The target is FabZ, the 3-hydroxyacyl-[acyl-carrier-protein] dehydratase of bacterial fatty acid synthesis, here from Gammaproteobacteria. The site is a patch of loops, short helical stretches and strand residues, rich in phenylalanine, methionine and proline, with some polar and charged groups among them.

Target sequence: MIEHTEILPILPQRYPFLLVDRVLEVVPGEYCVAVKNITANEPQFTGHFPGNPIFPGMMLLEAMAQTAGVLAVKTRSEGLRERTAAVFVGVDNVRFRRPAIPGDQIIMRAELVTTKRNIWKFRCEAKIDGVLAAEAEILLTEKNL

Starting minibinder, 91 residues: SREFYRKLADELEGFLEAIEGKSKEEGRKIRREVSKRVRKLFNKYMKEEKDEELRNEAKMLFAGAMLFMPLAVELGSTRLLRLEIEFSRKR

Predicted complex (target, then binder):
């Protein structure tokens, strides 16, 4: 398990775009499981009363990409290198099936599919209460900051 | 059904073009106008579409549009909005 403060040196994103609250399990070279809790106090809901407090689909995609980023960093033999980031390159086969709303806990799973040259491909999913909410194939590259 | 995705992408792309080089105050005015049009598109689609998965997808895209346009104006952050445009174009 990786507590939130330990994620800060792994991922370059910061508030309000850091979307991994906690890592539950990481198996280098295989998979990472992470958590994003959706609360009534999320910044995306501040100052808006549309009567529709739904976590945006592209933010759910970002949360899955950040989970893959953790896996990428942990899979390198040197682990947490200062000024190294996993940079988003692209996505394929994106599906959004169920909205996330306040009170939901999103469980993201990123599974390493392959590495080819400097491109890392992941199969990612997000579940709420064990039900698939989103899935995507995510491409990252590793970049020195 | 593809009409919603195409028109949503058109509005969001036009929004990005319209705010280019504008002050935050001008950008906020443009955002309010585009938000009204996007809401109309969304409401029309929700009256017509009966497939629950497509309805859920549209809700998630609408939530994104309402958040990502202000982010572009206030913080200059356009990445999530561009991802939504790309997704909508491919849909």
């Amino acid at each position: 398990m990786i507590e939130h403060t330990e994620i800060l040196p792994i991922l370059p994103q910061r508030y309000p775009f850091l979307l991994v609250d906690r890592v539950l399990e990481v198996v280098p070279g295989e998979y990472c499981v992470a958590v994003k809790n959706i609360t009534a106090n999320e910044p995306q809901f501040t100052g808006h009363f549309p009567g529709n407090p739904i976590f945006p689909g592209m933010m759910l995609l970002e949360a899955m990409a950040q989970t893959a980023g953790v896996l990428a960093v942990k899979t390198r033999s040197e682990g947490l290198r200062e000024r190294t980031a996993a940079v988003f390159v692209g996505v394929d086969n994106v599906r959004f099936r169920r909205p996330a709303i306040p009170g939901d806990q999103i469980i993201m799973r990123a599974e390493l599919v392959t590495t080819k040259r400097n491109i890392w491909k992941f199969r990612c999913e997000a579940k709420i209460d064990g039900v698939l909410a989103a899935e995507a194939e995510i491409l990252l590259t590793e970049k020195n900051l | 059904s593809r009409e919603f995705y195409r028109k949503l992408a058109d509005e969001l792309e036009g929004f990005l073009e319209a705010i280019e080089g504008k002050s935050k105050e001008e950008g906020r005015k443009i955002r309010r106008e585009v938000s009204k049009r996007v809401r109309k598109l969304f409401n029309k689609y929700m009256k017509e579409e009966k497939d629950e998965e497509l309805r859920n997808e549209a809700k998630m895209l609408f939530a994104g549009a309402m958040l990502f346009m202000p982010l572009a104006v206030e913080l200059g952050s356009t990445r999530l909005l561009r991802l939504e445009i790309e997704f909508s174009r491919k849909r």

All the structures and binding outcomes here were computed, with no experimental measurement behind them.

The starting binder engaged the site mainly through helices 3 and 4. On helix 3, M60 lay against target G57, F96, R98 and P99, while F68 covered target P56, M58 and M59. Helix 4 brought L83 and F87 onto target M58. Salt bridges joined binder E53 to target R97 and binder R79 to target E62. Every swap below was made in the binder, on the running best of that moment.

In round 1, with L61→Q on helix 3, the binder was predicted to hold the target about as tightly as before. Leucine had only grazed target M58. Glutamine rested on target F96, while binder E57 lost its contact with that ring, so the changes may have cancelled out. The swap was not kept.

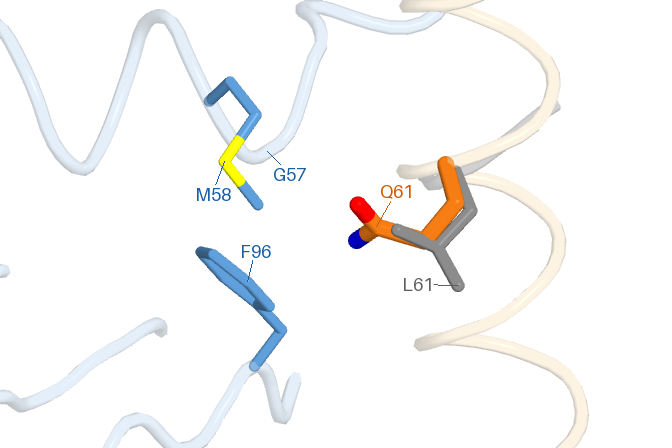
L61→Q, with the old side chain in gray, the new one in orange, and target G57, M58 and F96 in blue. These views use one predicted model apiece and draw its polar contacts as dashes; the text counts only contacts that most of the models share.

When L80→Y was introduced in round 2, predicted binding was essentially unchanged. This helix 4 leucine sat against target F17, and tyrosine kept that contact while also reaching target M58 and E62. There seemed to be room for a larger side chain but no reward for it, and leucine stayed.

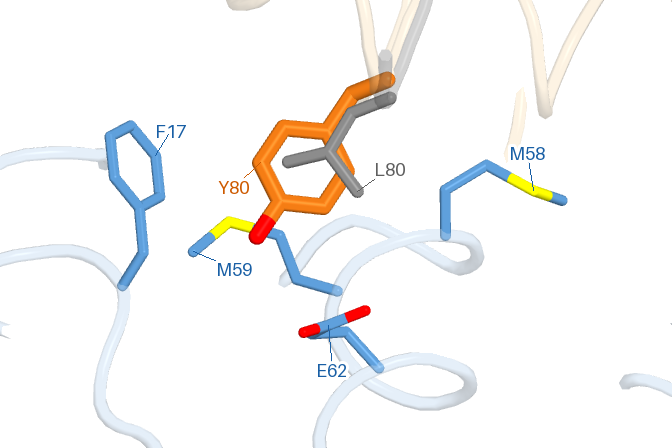
L80→Y beside target F17, M58, M59 and E62.

After K59→Q in round 3, the modelled interface was plausibly as stable as before. Both side chains leaned from helix 3 onto target I54, which suggests that the contact depended on their methylene groups more than on lysine's charge. The running best did not change.

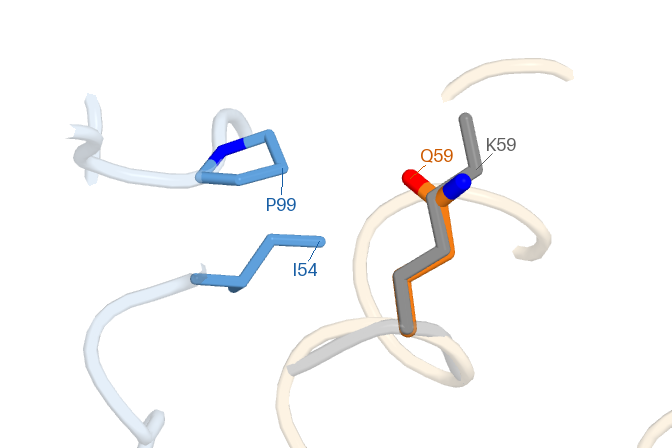
K59→Q with target I54 and P99.

Predicted binding strength for the A63→N variant in round 4 was far lower than for the running best. Alanine had tucked its methyl group from helix 3 against target I54 and P56, and with asparagine the binder could not be placed reliably. A larger, polar group probably did not fit this close, nonpolar spot. Alanine stayed.

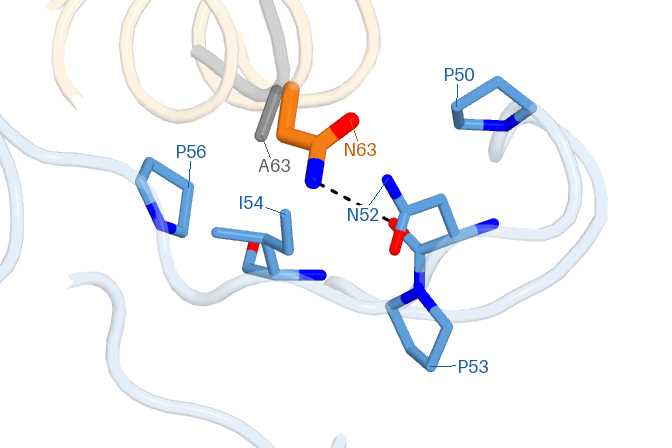
A63→N near target N52, P53, I54 and P56.

Carrying E84→D in round 5, the binder was expected to bind far worse than the running best. Glutamate on helix 4 had lain against target M58, and the aspartate variant gave no dependable binding geometry. Aspartate keeps the charge but is shorter and less comfortable in a helix, and either difference could have mattered. The swap was dropped.

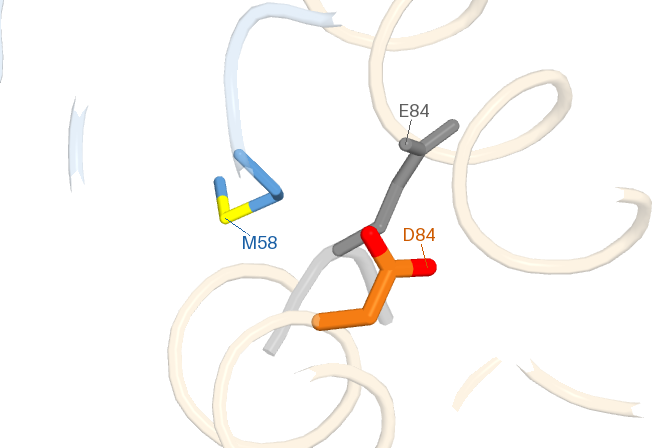
E84→D next to target M58.

With A63→E in round 6, the binder appeared in the prediction to bind far less tightly, and the swap was discarded. Alanine's fit against target I54 and P56 again gave way to an uncertain placement. As with asparagine, crowding seems likely, perhaps compounded by the cost of burying a charge.

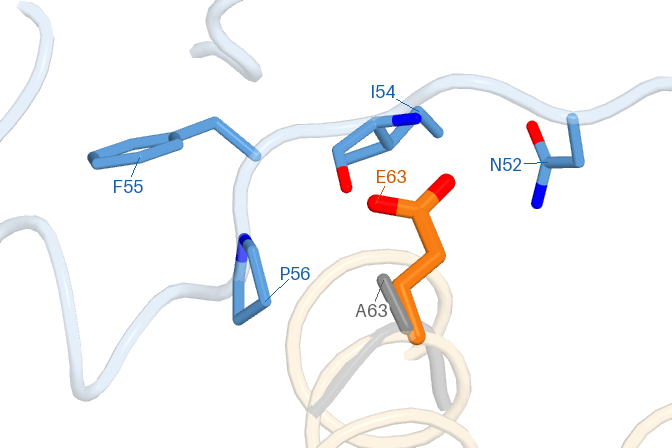
A63→E, laid onto the earlier design's pose, with target N52, I54, F55 and P56.

When R79→L went into the running best in round 7, computed binding was greatly weakened. The helix 4 arginine had paired with target E62, and the leucine variant had no trustworthy docked arrangement. The lost salt bridge could have been responsible, but so could a greasy side chain beside a carboxylate. The starting design remained the running best.

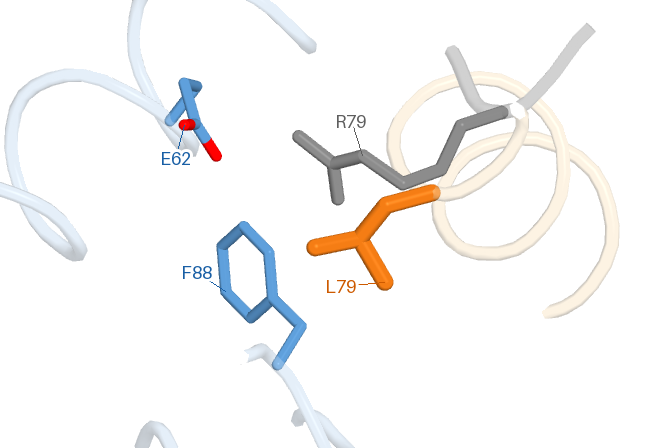
R79→L with target E62 and F88.

The modelled interface after L67→N in round 8 was plausibly more stable. Leucine on helix 3 had simply rested against target Q44. Asparagine kept that contact and added a hydrogen bond to the backbone of Q44, the likely source of the gain. Binder R91 also no longer sat close to the like charge of target R95. This variant became the running best.

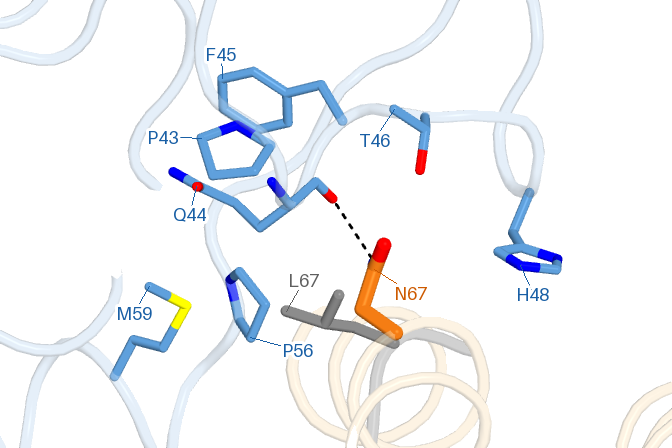
L67→N among target P43, Q44, T46, H48, P56 and M59.

In round 9, computed binding strength for the F62→Y variant seemed level with the running best. Either ring at this helix 3 position lay against target F49, and the added hydroxyl apparently found no useful partner. Phenylalanine was retained.

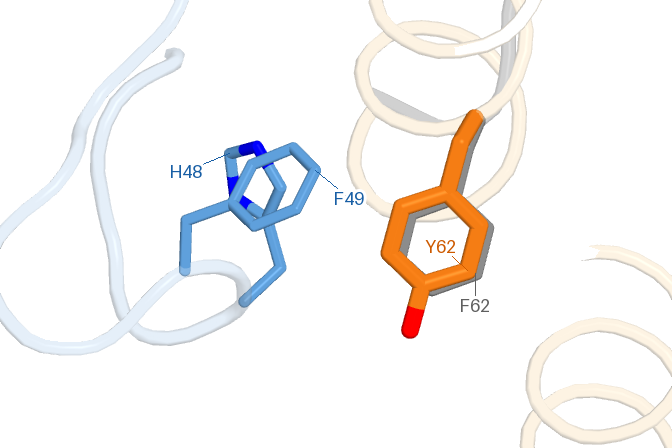
F62→Y beside target H48 and F49.

Carrying E57→R + L80→M in round 10, the binder was predicted to bind far worse than the running best. Arginine on helix 3 touched target F96 as glutamate had, and methionine extended leucine's contact with target F17 to M58, M59 and E62. Binder N67 gained a hydrogen bond to the backbone of target G47, while binder E53 stopped packing against target R97. These contacts do not explain so large a drop. Repulsion from the target arginines around F96 is one possibility, but neither swap was tested alone, and both were dropped.

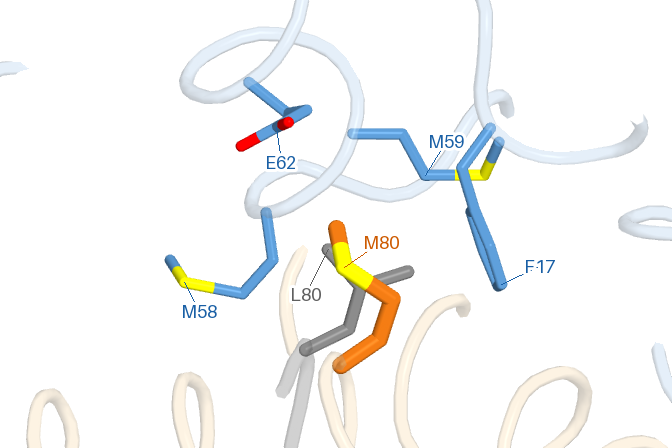
L80→M with target F17, M58, M59 and E62.

With A63→L + R79→E in round 11, the binder was expected to bind far less tightly. No reliable complex emerged to replace alanine's contacts with target I54 and P56 or arginine's bridge to target E62. Leucine may have been too bulky, and glutamate may have been repelled by E62, but the blame could not be divided. Neither was kept.

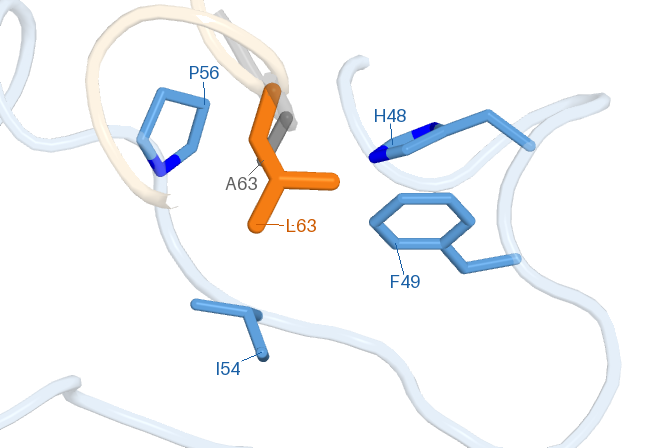
A63→L near target H48, F49, I54 and P56.

When A63→L + L71→F was introduced in round 12, predicted binding fell sharply. Binder L71, on helix 3, had touched target F17, and A63 had fitted against target I54 and P56. With both enlarged, the binder's position became uncertain, and the pair was rejected. Every variant with a larger residue at 63 had now fared badly, which points to crowding there and leaves the effect of L71→F unknown.

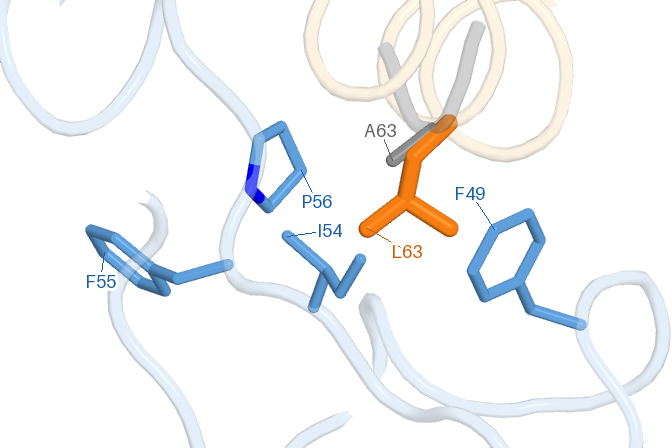
A63→L with target F49, I54, F55 and P56.

After F87→L in round 13, the computed interface was plausibly less stable. Leucine on helix 4 reached the same target residues as phenylalanine, namely M58, V94 and F96. Binder R91 gained a hydrogen bond to the backbone of target V94, and binder E53 lost its packing against target R97. The broad aromatic ring probably filled this hydrophobic patch more fully, and it stayed.

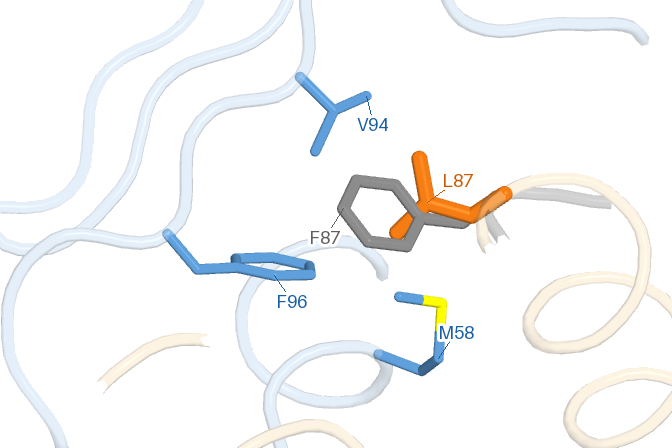
F87→L against target M58, V94 and F96.

Predicted binding strength for the P70→K variant in round 14 was higher than for the running best. Proline had only brushed target H48, whereas lysine formed a hydrogen bond to target T46. Removing a proline from helix 3 also restored a backbone NH and may have steadied the helix. The gain came even though binder E53 lost its salt bridge to target R97, and K70 was carried forward alongside N67.

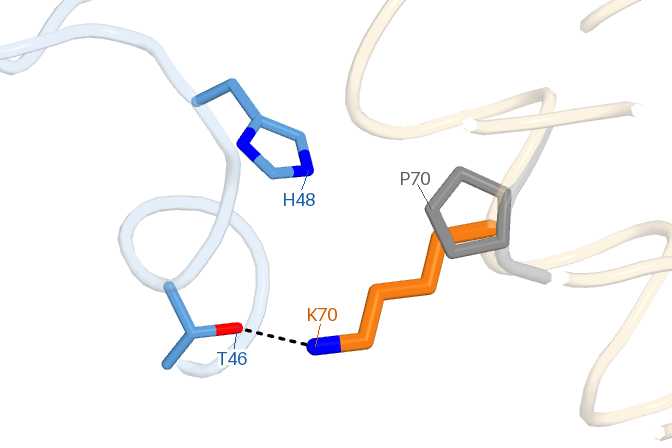
P70→K beside target T46 and H48.

Carrying E57→D + F68→N in round 15, the binder was modelled as binding far worse than the running best. Aspartate hardly reached target F96, where glutamate had rested, and asparagine only skimmed target M58, where phenylalanine had covered P56, M58 and M59.

Other contacts shifted too. Binder E53 traded packing on target R97 for a salt bridge, binder M66 met target H48, binder N67 replaced A63 against target P56, and binder R79 left target F88. Stripping the ring from a nonpolar patch seems the likeliest cause, though the pair did not isolate it. Both swaps were discarded.

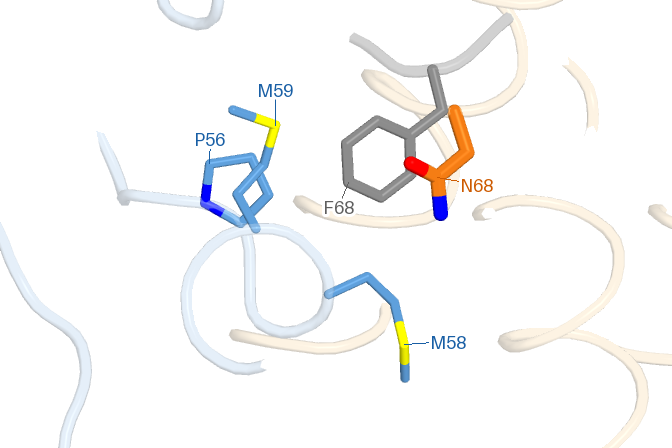
F68→N with target P56, M58 and M59.

With E57→Y + E84→L in round 16, the binder was predicted to bind far less tightly. In the running best, E57 lay on target F96 and E84 made only glancing contact with target M58. The variant could not be docked with confidence, so its contacts offer no explanation. Each position had figured in other poor variants, but only 84 had been changed alone. Both glutamates stayed.

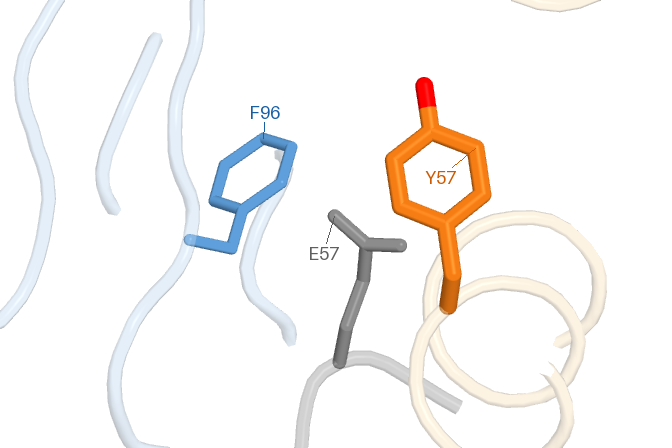
E57→Y next to target F96.

When R39→F + N67→Y was introduced in round 17, computed binding improved. Arginine on helix 2 had scarcely reached target H48, while phenylalanine settled against target F49. Tyrosine gave up asparagine's backbone hydrogen bond but spread across target P43, Q44 and M59. Both replacements tried at 67 carried a polar group and engaged the target more than the original leucine, which may be what this spot favors. Added aromatic packing plausibly explains the gain, although neither swap can take the credit alone. Both joined K70 in the running best.

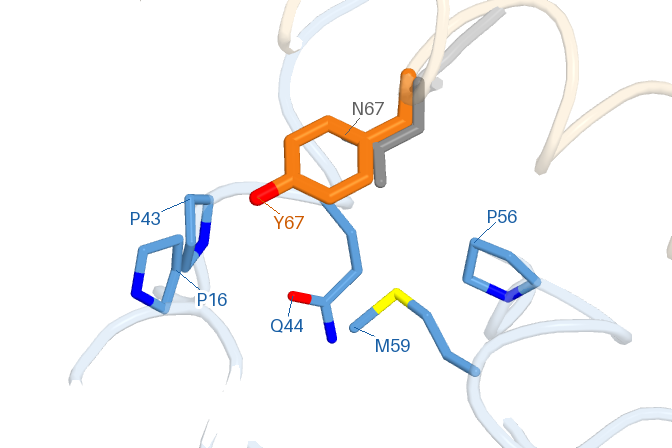
N67→Y among target P16, P43, Q44, P56 and M59.

The predicted interface after F42→H in round 18 was about as stable as before. Phenylalanine on helix 2 had touched target F49, and histidine made no lasting contact with the target. Binder F39 and F62 also lay against F49, which may have made this ring dispensable. The swap was not adopted.

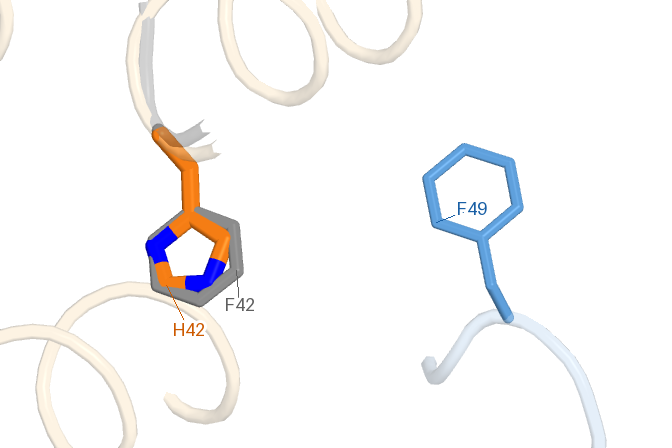
F42→H beside target F49.

In round 19, modelled binding strength for the R79→Q variant seemed level with the running best. Arginine had bridged to target E62 and leaned on target F88, while glutamine only grazed E62. The salt bridge therefore looked unnecessary in this design. Leucine's poor showing earlier may have reflected its lack of polarity, though it was tested in a different background. Arginine stayed.

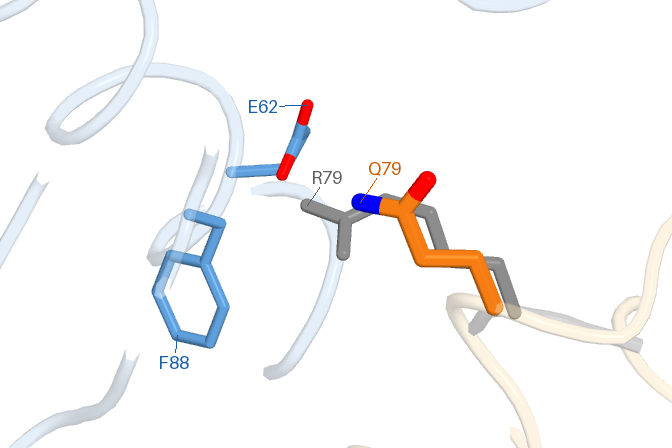
R79→Q with target E62 and F88.

The best design overall was the one from round 17, which differed from the start by R39→F + L67→Y + P70→K. It was predicted to bind far better than the starting design, and its interface was modelled with confidence.

Final sequence: SREFYRKLADELEGFLEAIEGKSKEEGRKIRREVSKRVFKLFNKYMKEEKDEELRNEAKMLFAGAMYFMKLAVELGSTRLLRLEIEFSRKR

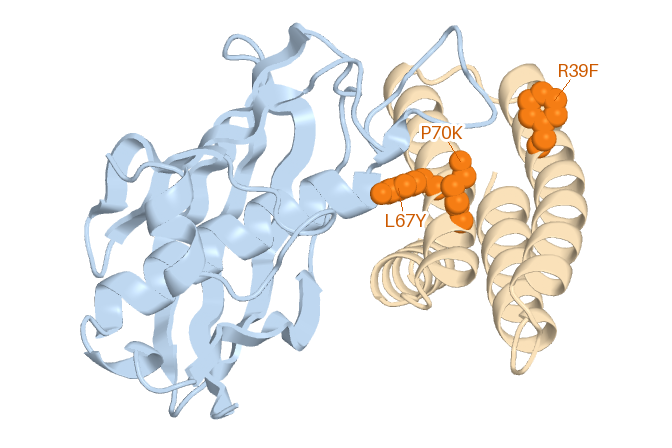
The whole final complex, with the target in pale blue, the binder in pale orange, and the side chains that differ from the start as orange spheres.

For this face of FabZ, the predictions favor a hydrophobic center in which binder M60, F68, L83 and F87 cover the surface around target P56, M58, F88 and F96. Phenylalanine was preferred to leucine at 87, and a ring probably matters at 68 too. M60 and L83 were never varied, so their roles rest on the modelled structure, as does that of binder N56, which hydrogen bonded to the backbone of target R97.

The predicted gains came along the target stretch from P43 to F49. There the models favor lysine over proline at binder position 70, where it can hydrogen bond to target T46. At binder position 67 they favor asparagine over leucine or, better still, tyrosine combined with a phenylalanine at 39 that reaches target F49. Binder positions 42, 59, 61, 62 and 80 each tolerated the single swap tried, without benefit.

The predictions also favor keeping binder position 63 as small as alanine, 79 polar, and 84 a glutamate, with weaker evidence for glutamate at 57. What they disfavor is extra bulk against target I54 and P56, leucine at binder position 79 beside target E62, and smaller side chains in place of the rings over target M58.